Substitutions in a minibinder against a bacterial PpiC domain-containing protein

The target is a PpiC domain-containing protein from bacteria.

Target sequence: MLAGEMRARYILVETEASARKILEKMAQGADFSQLAQQLSIAPNAKQGGDLGFFGPGELMPEIEEVVVKLKVGELSPVVELPVGYIVVQRLN

Starting binder: MSVYDRFLRLMREPDPSEEELEELEEVIEEFERMLAEHGSPDADVLAELYERYPRLAERVARDPETAREALLLLIRTAKRYLRNVRRARRRRR

Structure prediction before any mutation:
């Protein structure tokens, strides 16, 4: 487990198809923050999905588990949650 | 204004006043009470979810785990936002 703080951002959408489309747009060079502001249903959509810096236990466990497996800059695959579907990008 | 509408307005404020931050704390407490007492959003919040995100609202209405997770998402996201705003202001002082 990382001793320091991590940083990530995510986009939450209602369907798996919408989440896969976000991954396609990212592969084509789209801006994550703009996609989050336009498409995310999460409360932090207007901050580009940004979670800021966080330590262990501060996020939902399902999201934290994804972030710790990502390299810095890497996007997750589509992750299903009870509330919908997410794509996560690790930033630090 | 419903508690959910207040929540969204406060989260969207680009430079919230101290009074708005205190109002966000009150909204967080409301969500925490819903979680502790019922494990689900109250009727006003659910009605707002049906208007905005009907698929999510249906999941929340039918599945107690999803209802709990939706409240936890709101609470944790708001607490992080509040902390991040206050950290940034301390640095500017």
């Amino acid at each position: 487990m990382l001793a320091g703080e991590m940083r990530a951002r995510y986009i939450l959408v209602e369907t798996e198809a919408s989440a896969r489309k976000i991954l396609e747009k990212m592969a084509q060079g789209a801006d994550f923050s703009q996609l989050a502001q336009q498409l995310s249903i999460a409360p932090n959509a207007k901050q580009g999905g940004d979670l800021g810096f966080f330590g262990p236990g501060e996020l939902m466990p399902e999201i934290e588990e994804v972030v710790v497996k990502l390299k810095v800059g890497e996007l997750s695959p589509v992750v299903e949650l009870p509330v919908g579907y997410i794509v996560v990008q690790r930033l630090n | 204004m419903s508690v959910y509408d207040r929540f969204l307005r406060l989260m969207r404020e680009p430079d919230p006043s101290e009074e708005e931050l205190e109002e966000l704390e009150e909204v967080i407490e409301e969500f925490e009470r819903m979680l502790a007492e019922h494990g689900s959003p109250d009727a006003d919040v659910l009605a707002e979810l049906y208007e905005r995100y009907p698929r999510l609202a249906e999941r929340v209405a039918r599945d107690p785990e999803t209802a709990r997770e939706a409240l936890l998402l709101l609470i944790r996201t708001a607490k992080r936002y509040l902390r991040n705003v206050r950290r940034a202001r301390r640095r500017r002082r």

All structures and outcomes here are computed predictions, not experimental measurements.

The first mutant combines E69->D and R83->S in the binder's fifth helix. E69 rests against target M60 and P82, near the like charge of target E62, and R83 forms a salt bridge with target E58. This binder is predicted to stick to the target far worse than the baseline, the best design so far, and it has no reliable binding pose. Serine cannot keep the salt bridge, and aspartate keeps the negative charge with less reach, so either could be responsible.

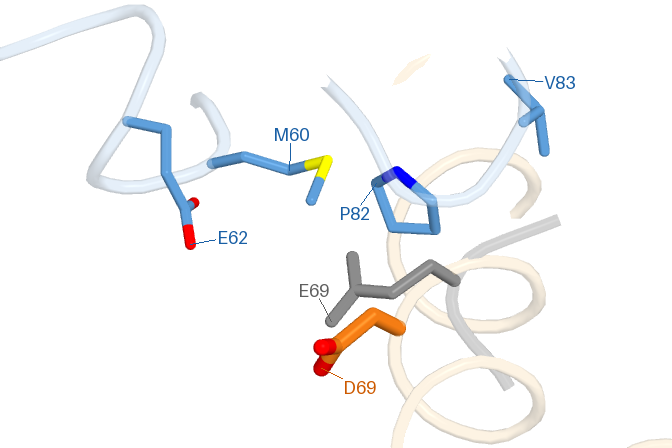
E69->D among target M60, E62, P82 and V83, with the old side chain gray, the new one orange and target residues blue. These views use one predicted model apiece and draw its polar contacts as dashes; the text follows the consensus of the predictions, so the two can differ.

Y53->A changes a binder loop residue that lies against target I41. The mutant outperforms the baseline in predicted binding. A53 still touches I41 and also meets target E14, while binder L8 picks up target P43 and binder N84 hydrogen-bonds to the backbone of target F53. Binder R55 and T66 lose some packing. Removing the ring probably lets the binder settle differently against the target. This mutant becomes the baseline.

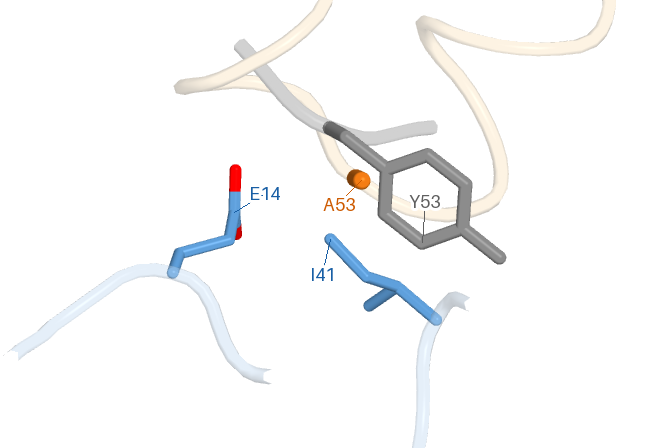
Y53->A beside target E14 and I41.

Consider A53->F with A70->V. Binder A53 touches target E14 and I41, and A70, in the fifth helix, grazes target V83. Predicted affinity falls far below the baseline, and the binder cannot be placed with confidence. Both substitutions add bulk where there may be little room, though their effects cannot be separated.

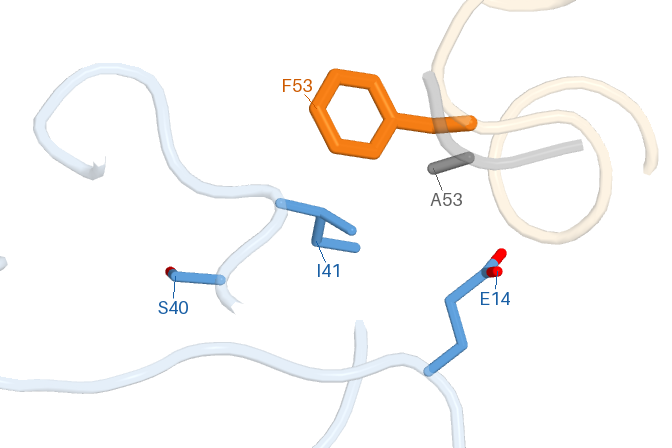
A53->F laid onto the baseline's pose, with target E14, S40 and I41.

The next mutant carries R59->Y and L74->F. R59, in the binder's fourth helix, hydrogen-bonds to the backbone of target P82, and L74, in the fifth, leans on target P43. The model suggests that the pair leaves affinity far lower than before, with no dependable pose. Tyrosine may be unable to reach the backbone as the long, flexible arginine does, but this mutant alone cannot assign the blame.

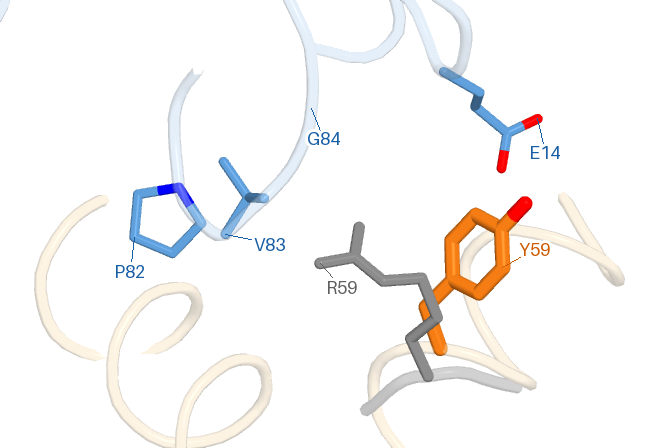
R59->Y laid onto the baseline's pose, with target E14, P82, V83 and G84.

A53->H comes with R76->N. Binder A53 contacts target E14 and I41, while R76, in the fifth helix, only brushes target E58 and M60. The predicted verdict is a loss. H53 keeps I41 but loses E14, N76 stays marginal, and binder L8 leaves target P43, although binder E65 and T66 gain contact with target P82. This partly reverses the shift seen with Y53->A, which suggests that a ring suits position 53 poorly, though R76->N may contribute.

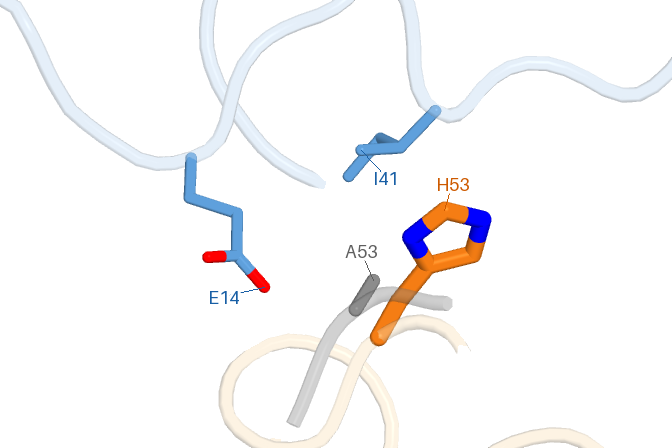
A53->H beside target E14 and I41.

L56->F alters a fourth-helix residue that nestles against target I41 and V83 and hydrogen-bonds through its backbone to target E14. The binder bearing it is expected to hold the target far worse than the baseline, and no trustworthy pose emerges. Both side chains are hydrophobic, so shape is the likely problem: a rigid ring may not fit where the branched leucine does.

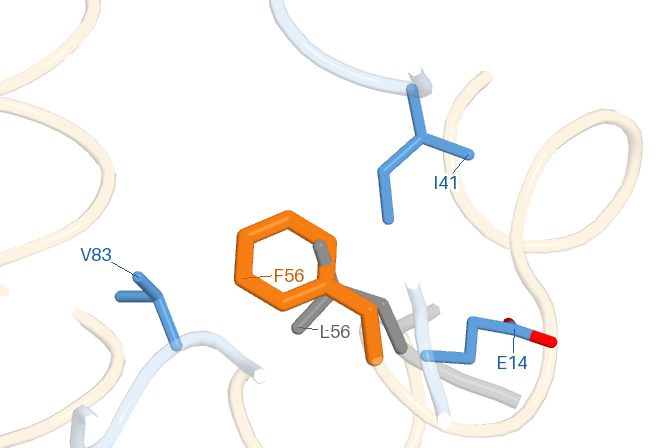
L56->F among target E14, I41 and V83.

R52->V and R59->L replace two binder arginines. R52, in the third helix, hydrogen-bonds to the backbone of target A42, and R59 to that of target P82. This mutant badly underperforms the baseline in predicted binding, and its placement is uncertain. Neither new side chain can donate a hydrogen bond, so losing one or both anchors is a plausible cause.

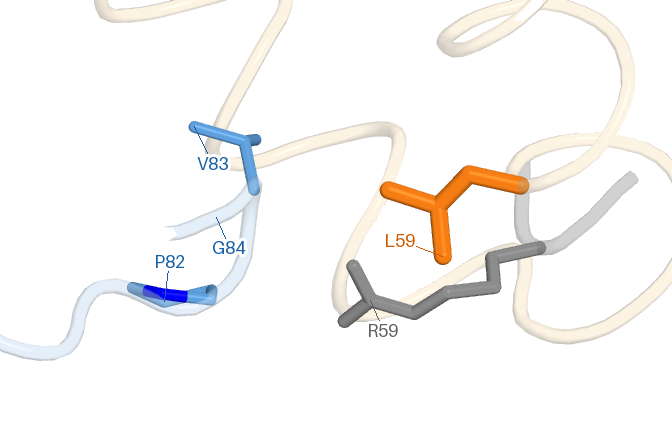
R59->L laid onto the baseline's pose, with target P82, V83 and G84.

Take R59->W with E69->F. Both binder residues meet target P82, R59 by its hydrogen bond and E69 by packing. Computed affinity drops sharply, again without a credible pose. Two large rings may crowd this target loop. Every replacement of R59 accompanies a large loss, which suggests that the arginine matters, although it is never changed alone.

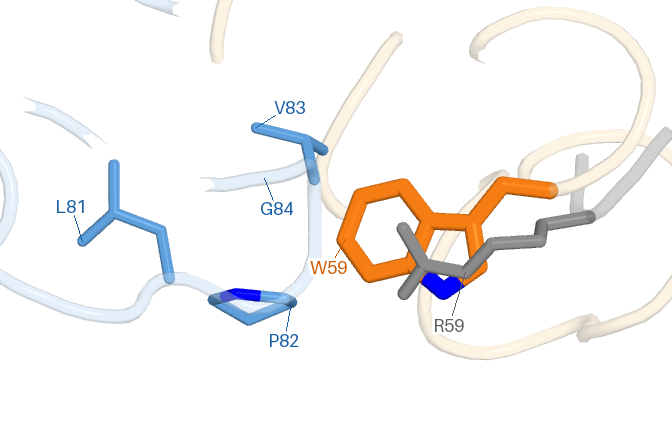
R59->W laid onto the baseline's pose, with target L81, P82, V83 and G84.

L73->M and L74->I are neighbors in the binder's fifth helix. L73 lightly touches target Y10, L12, P43 and V83, and L74 sits against P43. The model leaves affinity about where it was. M73 makes firmer contact with L12, P43 and V83, but I74 draws back from P43, and binder T77 loses it. The gains and losses in packing may cancel, and the baseline is kept.

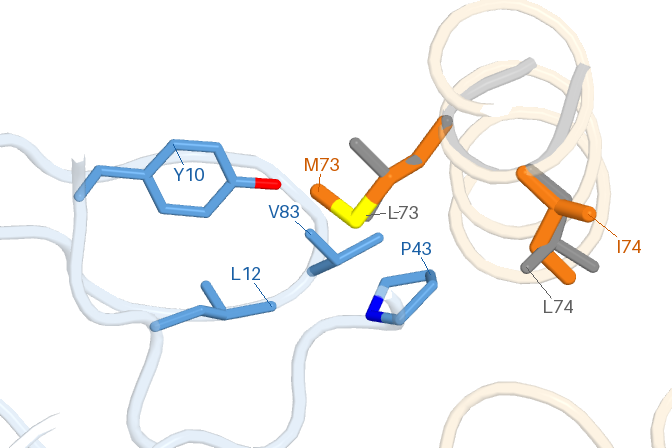
L73->M and L74->I with target Y10, L12, P43 and V83.

Next come M11->V and R55->E. M11, in the binder's first helix, grazes target Q47. R55, in the fourth, lies along target E14 and hydrogen-bonds to it through the backbone. The prediction comes out as a loss. V11 has no lasting target contact, and E55 keeps both interactions but puts a negative charge beside E14. Binder L74 and T77 lose target P43, and binder R83 loses a salt bridge to target E5 while gaining packing with E58. Charge repulsion and the shorter side chain at position 11 are both plausible causes.

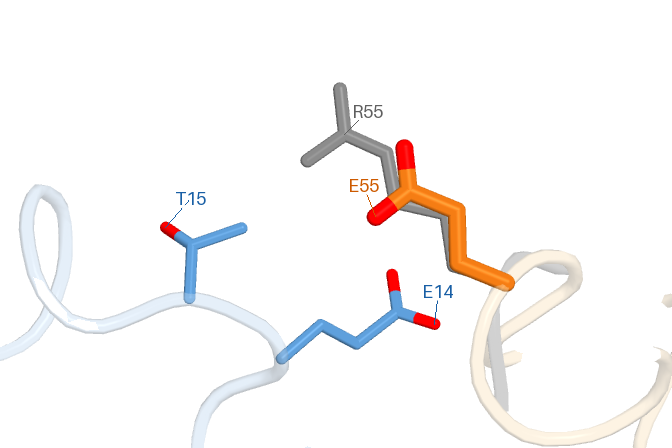
R55->E beside target E14 and T15.

R55->N changes that same neighbor of target E14 on its own. The binder is predicted to attach about as well as the baseline, which stays in place. N55 preserves the packing and the backbone hydrogen bond. A positive charge thus seems unnecessary here, as fits a bond made by the main chain.

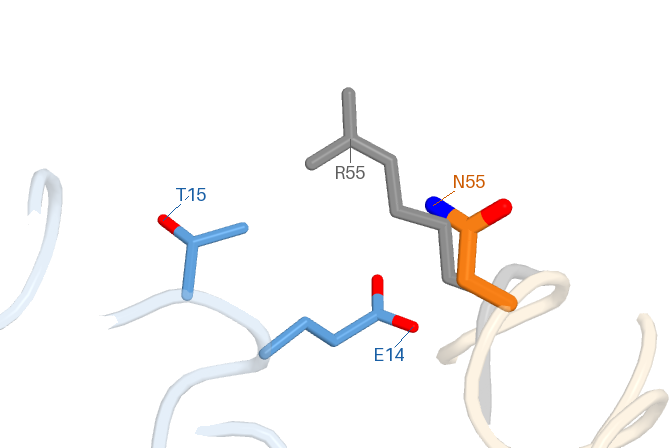
R55->N beside target E14 and T15.

R80->E reverses a charge in the binder's fifth helix, where R80 rests on target L51 and L59 and hydrogen-bonds to the L51 backbone. The mutant falls short of the baseline in modelled binding. E80 only skims target L51, E58 and L59, and binder R83 loses its bonds to target E5 and F53, though binder L73 and R87 each gain a contact. A short acidic side chain probably covers the leucines poorly and is unwelcome near E58.

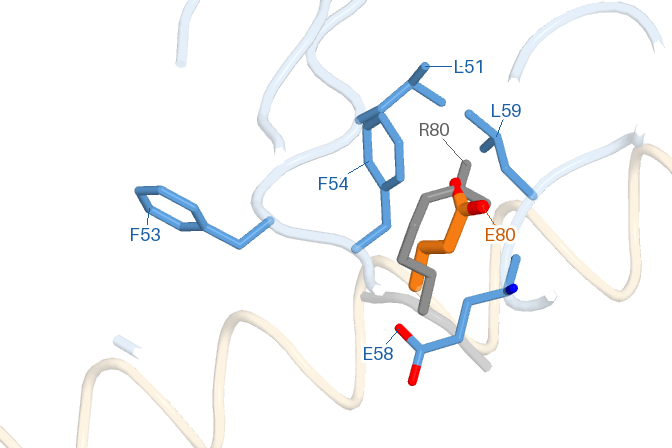
R80->E among target L51, F53, F54, E58 and L59.

Consider T66->I together with L74->F, both in the binder's fifth helix. T66 has slight contact with target P82 and V83, and L74 leans on target P43. Predicted affinity is raised. I66 now sits against P82, F74 keeps P43, and binder R55 regains target T15. More nonpolar surface against the two prolines may explain the gain, but neither substitution can take sole credit. Since F74 is tolerated here, R59->Y looks the likelier cause of the earlier loss. Both substitutions enter the baseline.

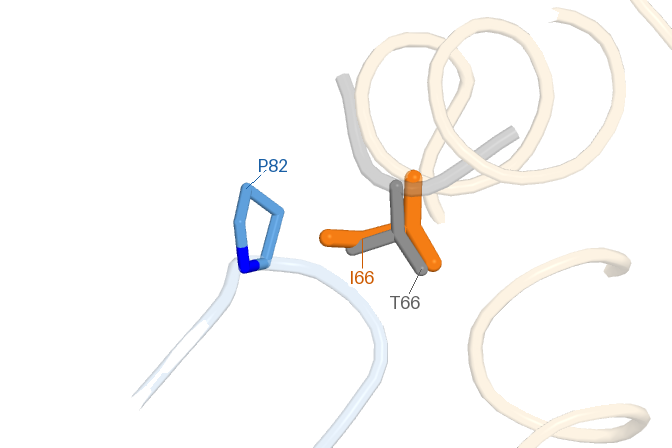
T66->I beside target P82.

A70->N is paired with R91->K. Both residues are in the binder's fifth helix and make only faint contacts, A70 with target V83 and R91 with target L2. The model puts affinity far lower than before. N70 still grazes V83 and K91 has no stable contact, so the contacts do not explain the drop. Both mutants that enlarge A70 fare badly, hinting that it needs to stay small, but each carries a second change.

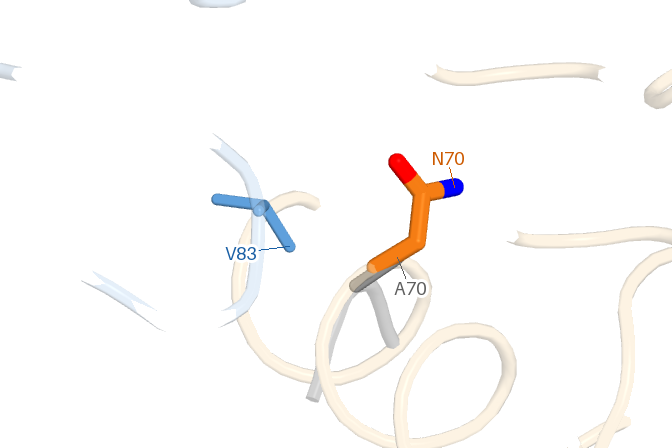
A70->N beside target V83.

The next mutant has A53->V and E69->K. In the current baseline, binder A53 touches target I41 and E69 touches target P82. The predicted verdict is neutral, so neither is kept. V53 meets both E14 and I41, while K69 contacts target M60 and P82 and forms a salt bridge with E62. Binder R59 gains target E80, L81 and V83, but binder L8 and M11 lose packing and L56 loses its hydrogen bond to E14. The new charge pairs may be offset by those losses.

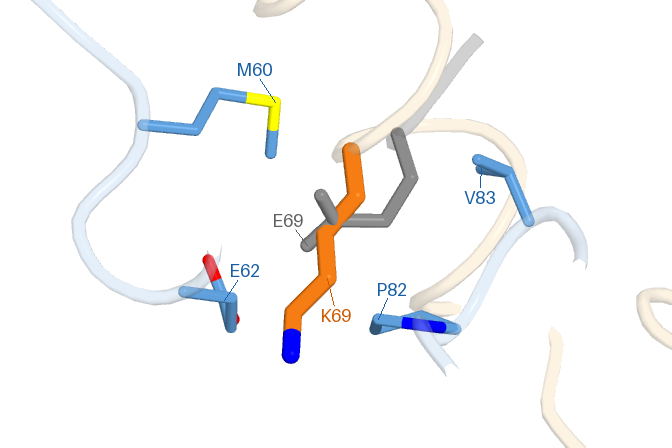
E69->K among target M60, E62, P82 and V83.

R12->G and R80->I remove two more arginines. R12, in the binder's first helix, lies against target K46, and R80 contacts target L51 and L59, with a hydrogen bond to the L51 backbone. This binder is predicted to stick better than the baseline. G12 only brushes target K46 and Q47, while I80 settles against target F54, E58 and L59. Binder L72 gains target M60, and binder M11 shifts from target N44 to P43. Isoleucine plausibly suits this largely hydrophobic patch as glutamate does not, and glycine removes a positive charge beside K46, so either may help. Both are carried forward.

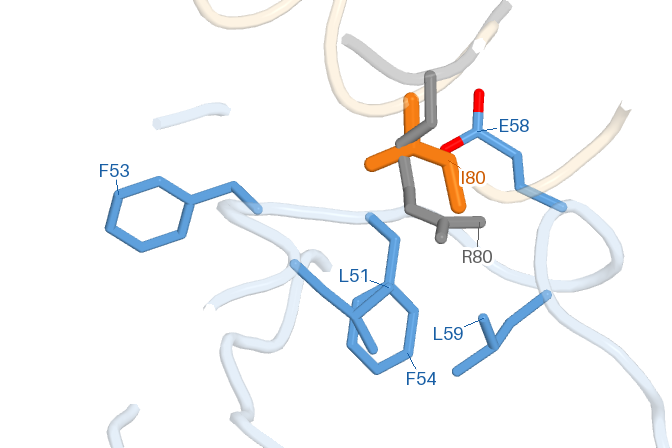
R80->I among target L51, F53, F54, E58 and L59.

E22->D comes with E69->I. E22, in the binder's second helix, has no regular target contact, and E69 touches target P82 near the like charge of E62. The mutant roughly matches the baseline in predicted binding and is not kept. D22 stays off the interface, I69 contacts target P82 and V83, and binder R76 gains a hydrogen bond to the target G57 backbone. As with lysine, removing the acid at position 69 brings no net gain, so its repulsion with E62 probably costs little.

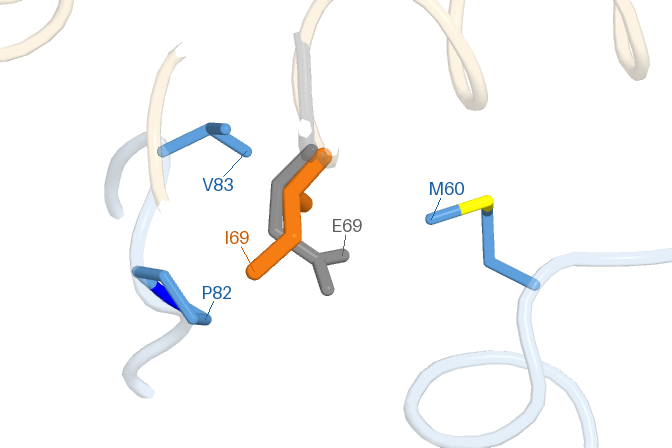
E69->I among target M60, P82 and V83.

The best design overall carries R12->G, Y53->A, T66->I, L74->F and R80->I. It is predicted to bind far better than the starting binder, and its interface is modelled with confidence.

Final binder: MSVYDRFLRLMGEPDPSEEELEELEEVIEEFERMLAEHGSPDADVLAELYERAPRLAERVARDPEIAREALLLFIRTAKIYLRNVRRARRRRR

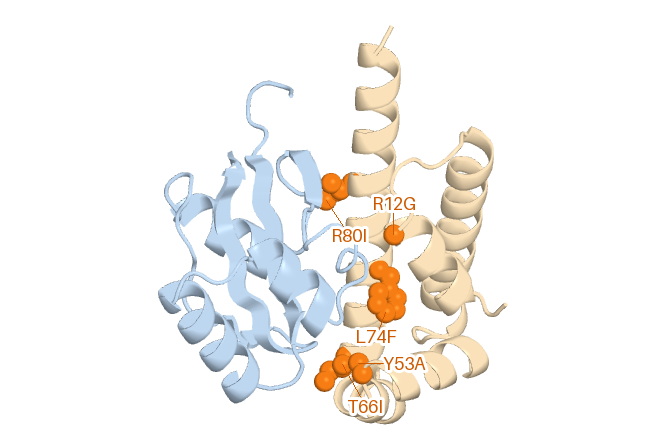
The final complex, with the target pale blue, the binder pale orange and the side chains that differ from the start as orange spheres.

The predictions favor a binder that covers the target's nonpolar patches with side chains of well-matched size. Binder L56 fits against target I41 and V83, with a small residue at position 53 beside it. Binder F7, M11, F74 and T77 surround target P43, L72 and R76 cover M60, and I80 meets F54 and L59. Isoleucine at 66 belongs to a favorable pair, although its contact with target P82 does not persist in the final model.

Polar anchors complete the favored interface: the backbones of binder residues 55 and 56 bond to target E14, R59 bonds to the P82 backbone, R83 and R87 pair with target E5, and R83 also pairs with E58. Position 55 accepts asparagine, and position 69 appears to accept lysine or isoleucine. The clearest things to avoid, each tested alone, are phenylalanine at 56, glutamate at 80 and tyrosine at 53. Paired substitutions also argue, less firmly, against other rings at 53, enlarging A70, placing an acid at 55, and giving up R52, R59 or R83.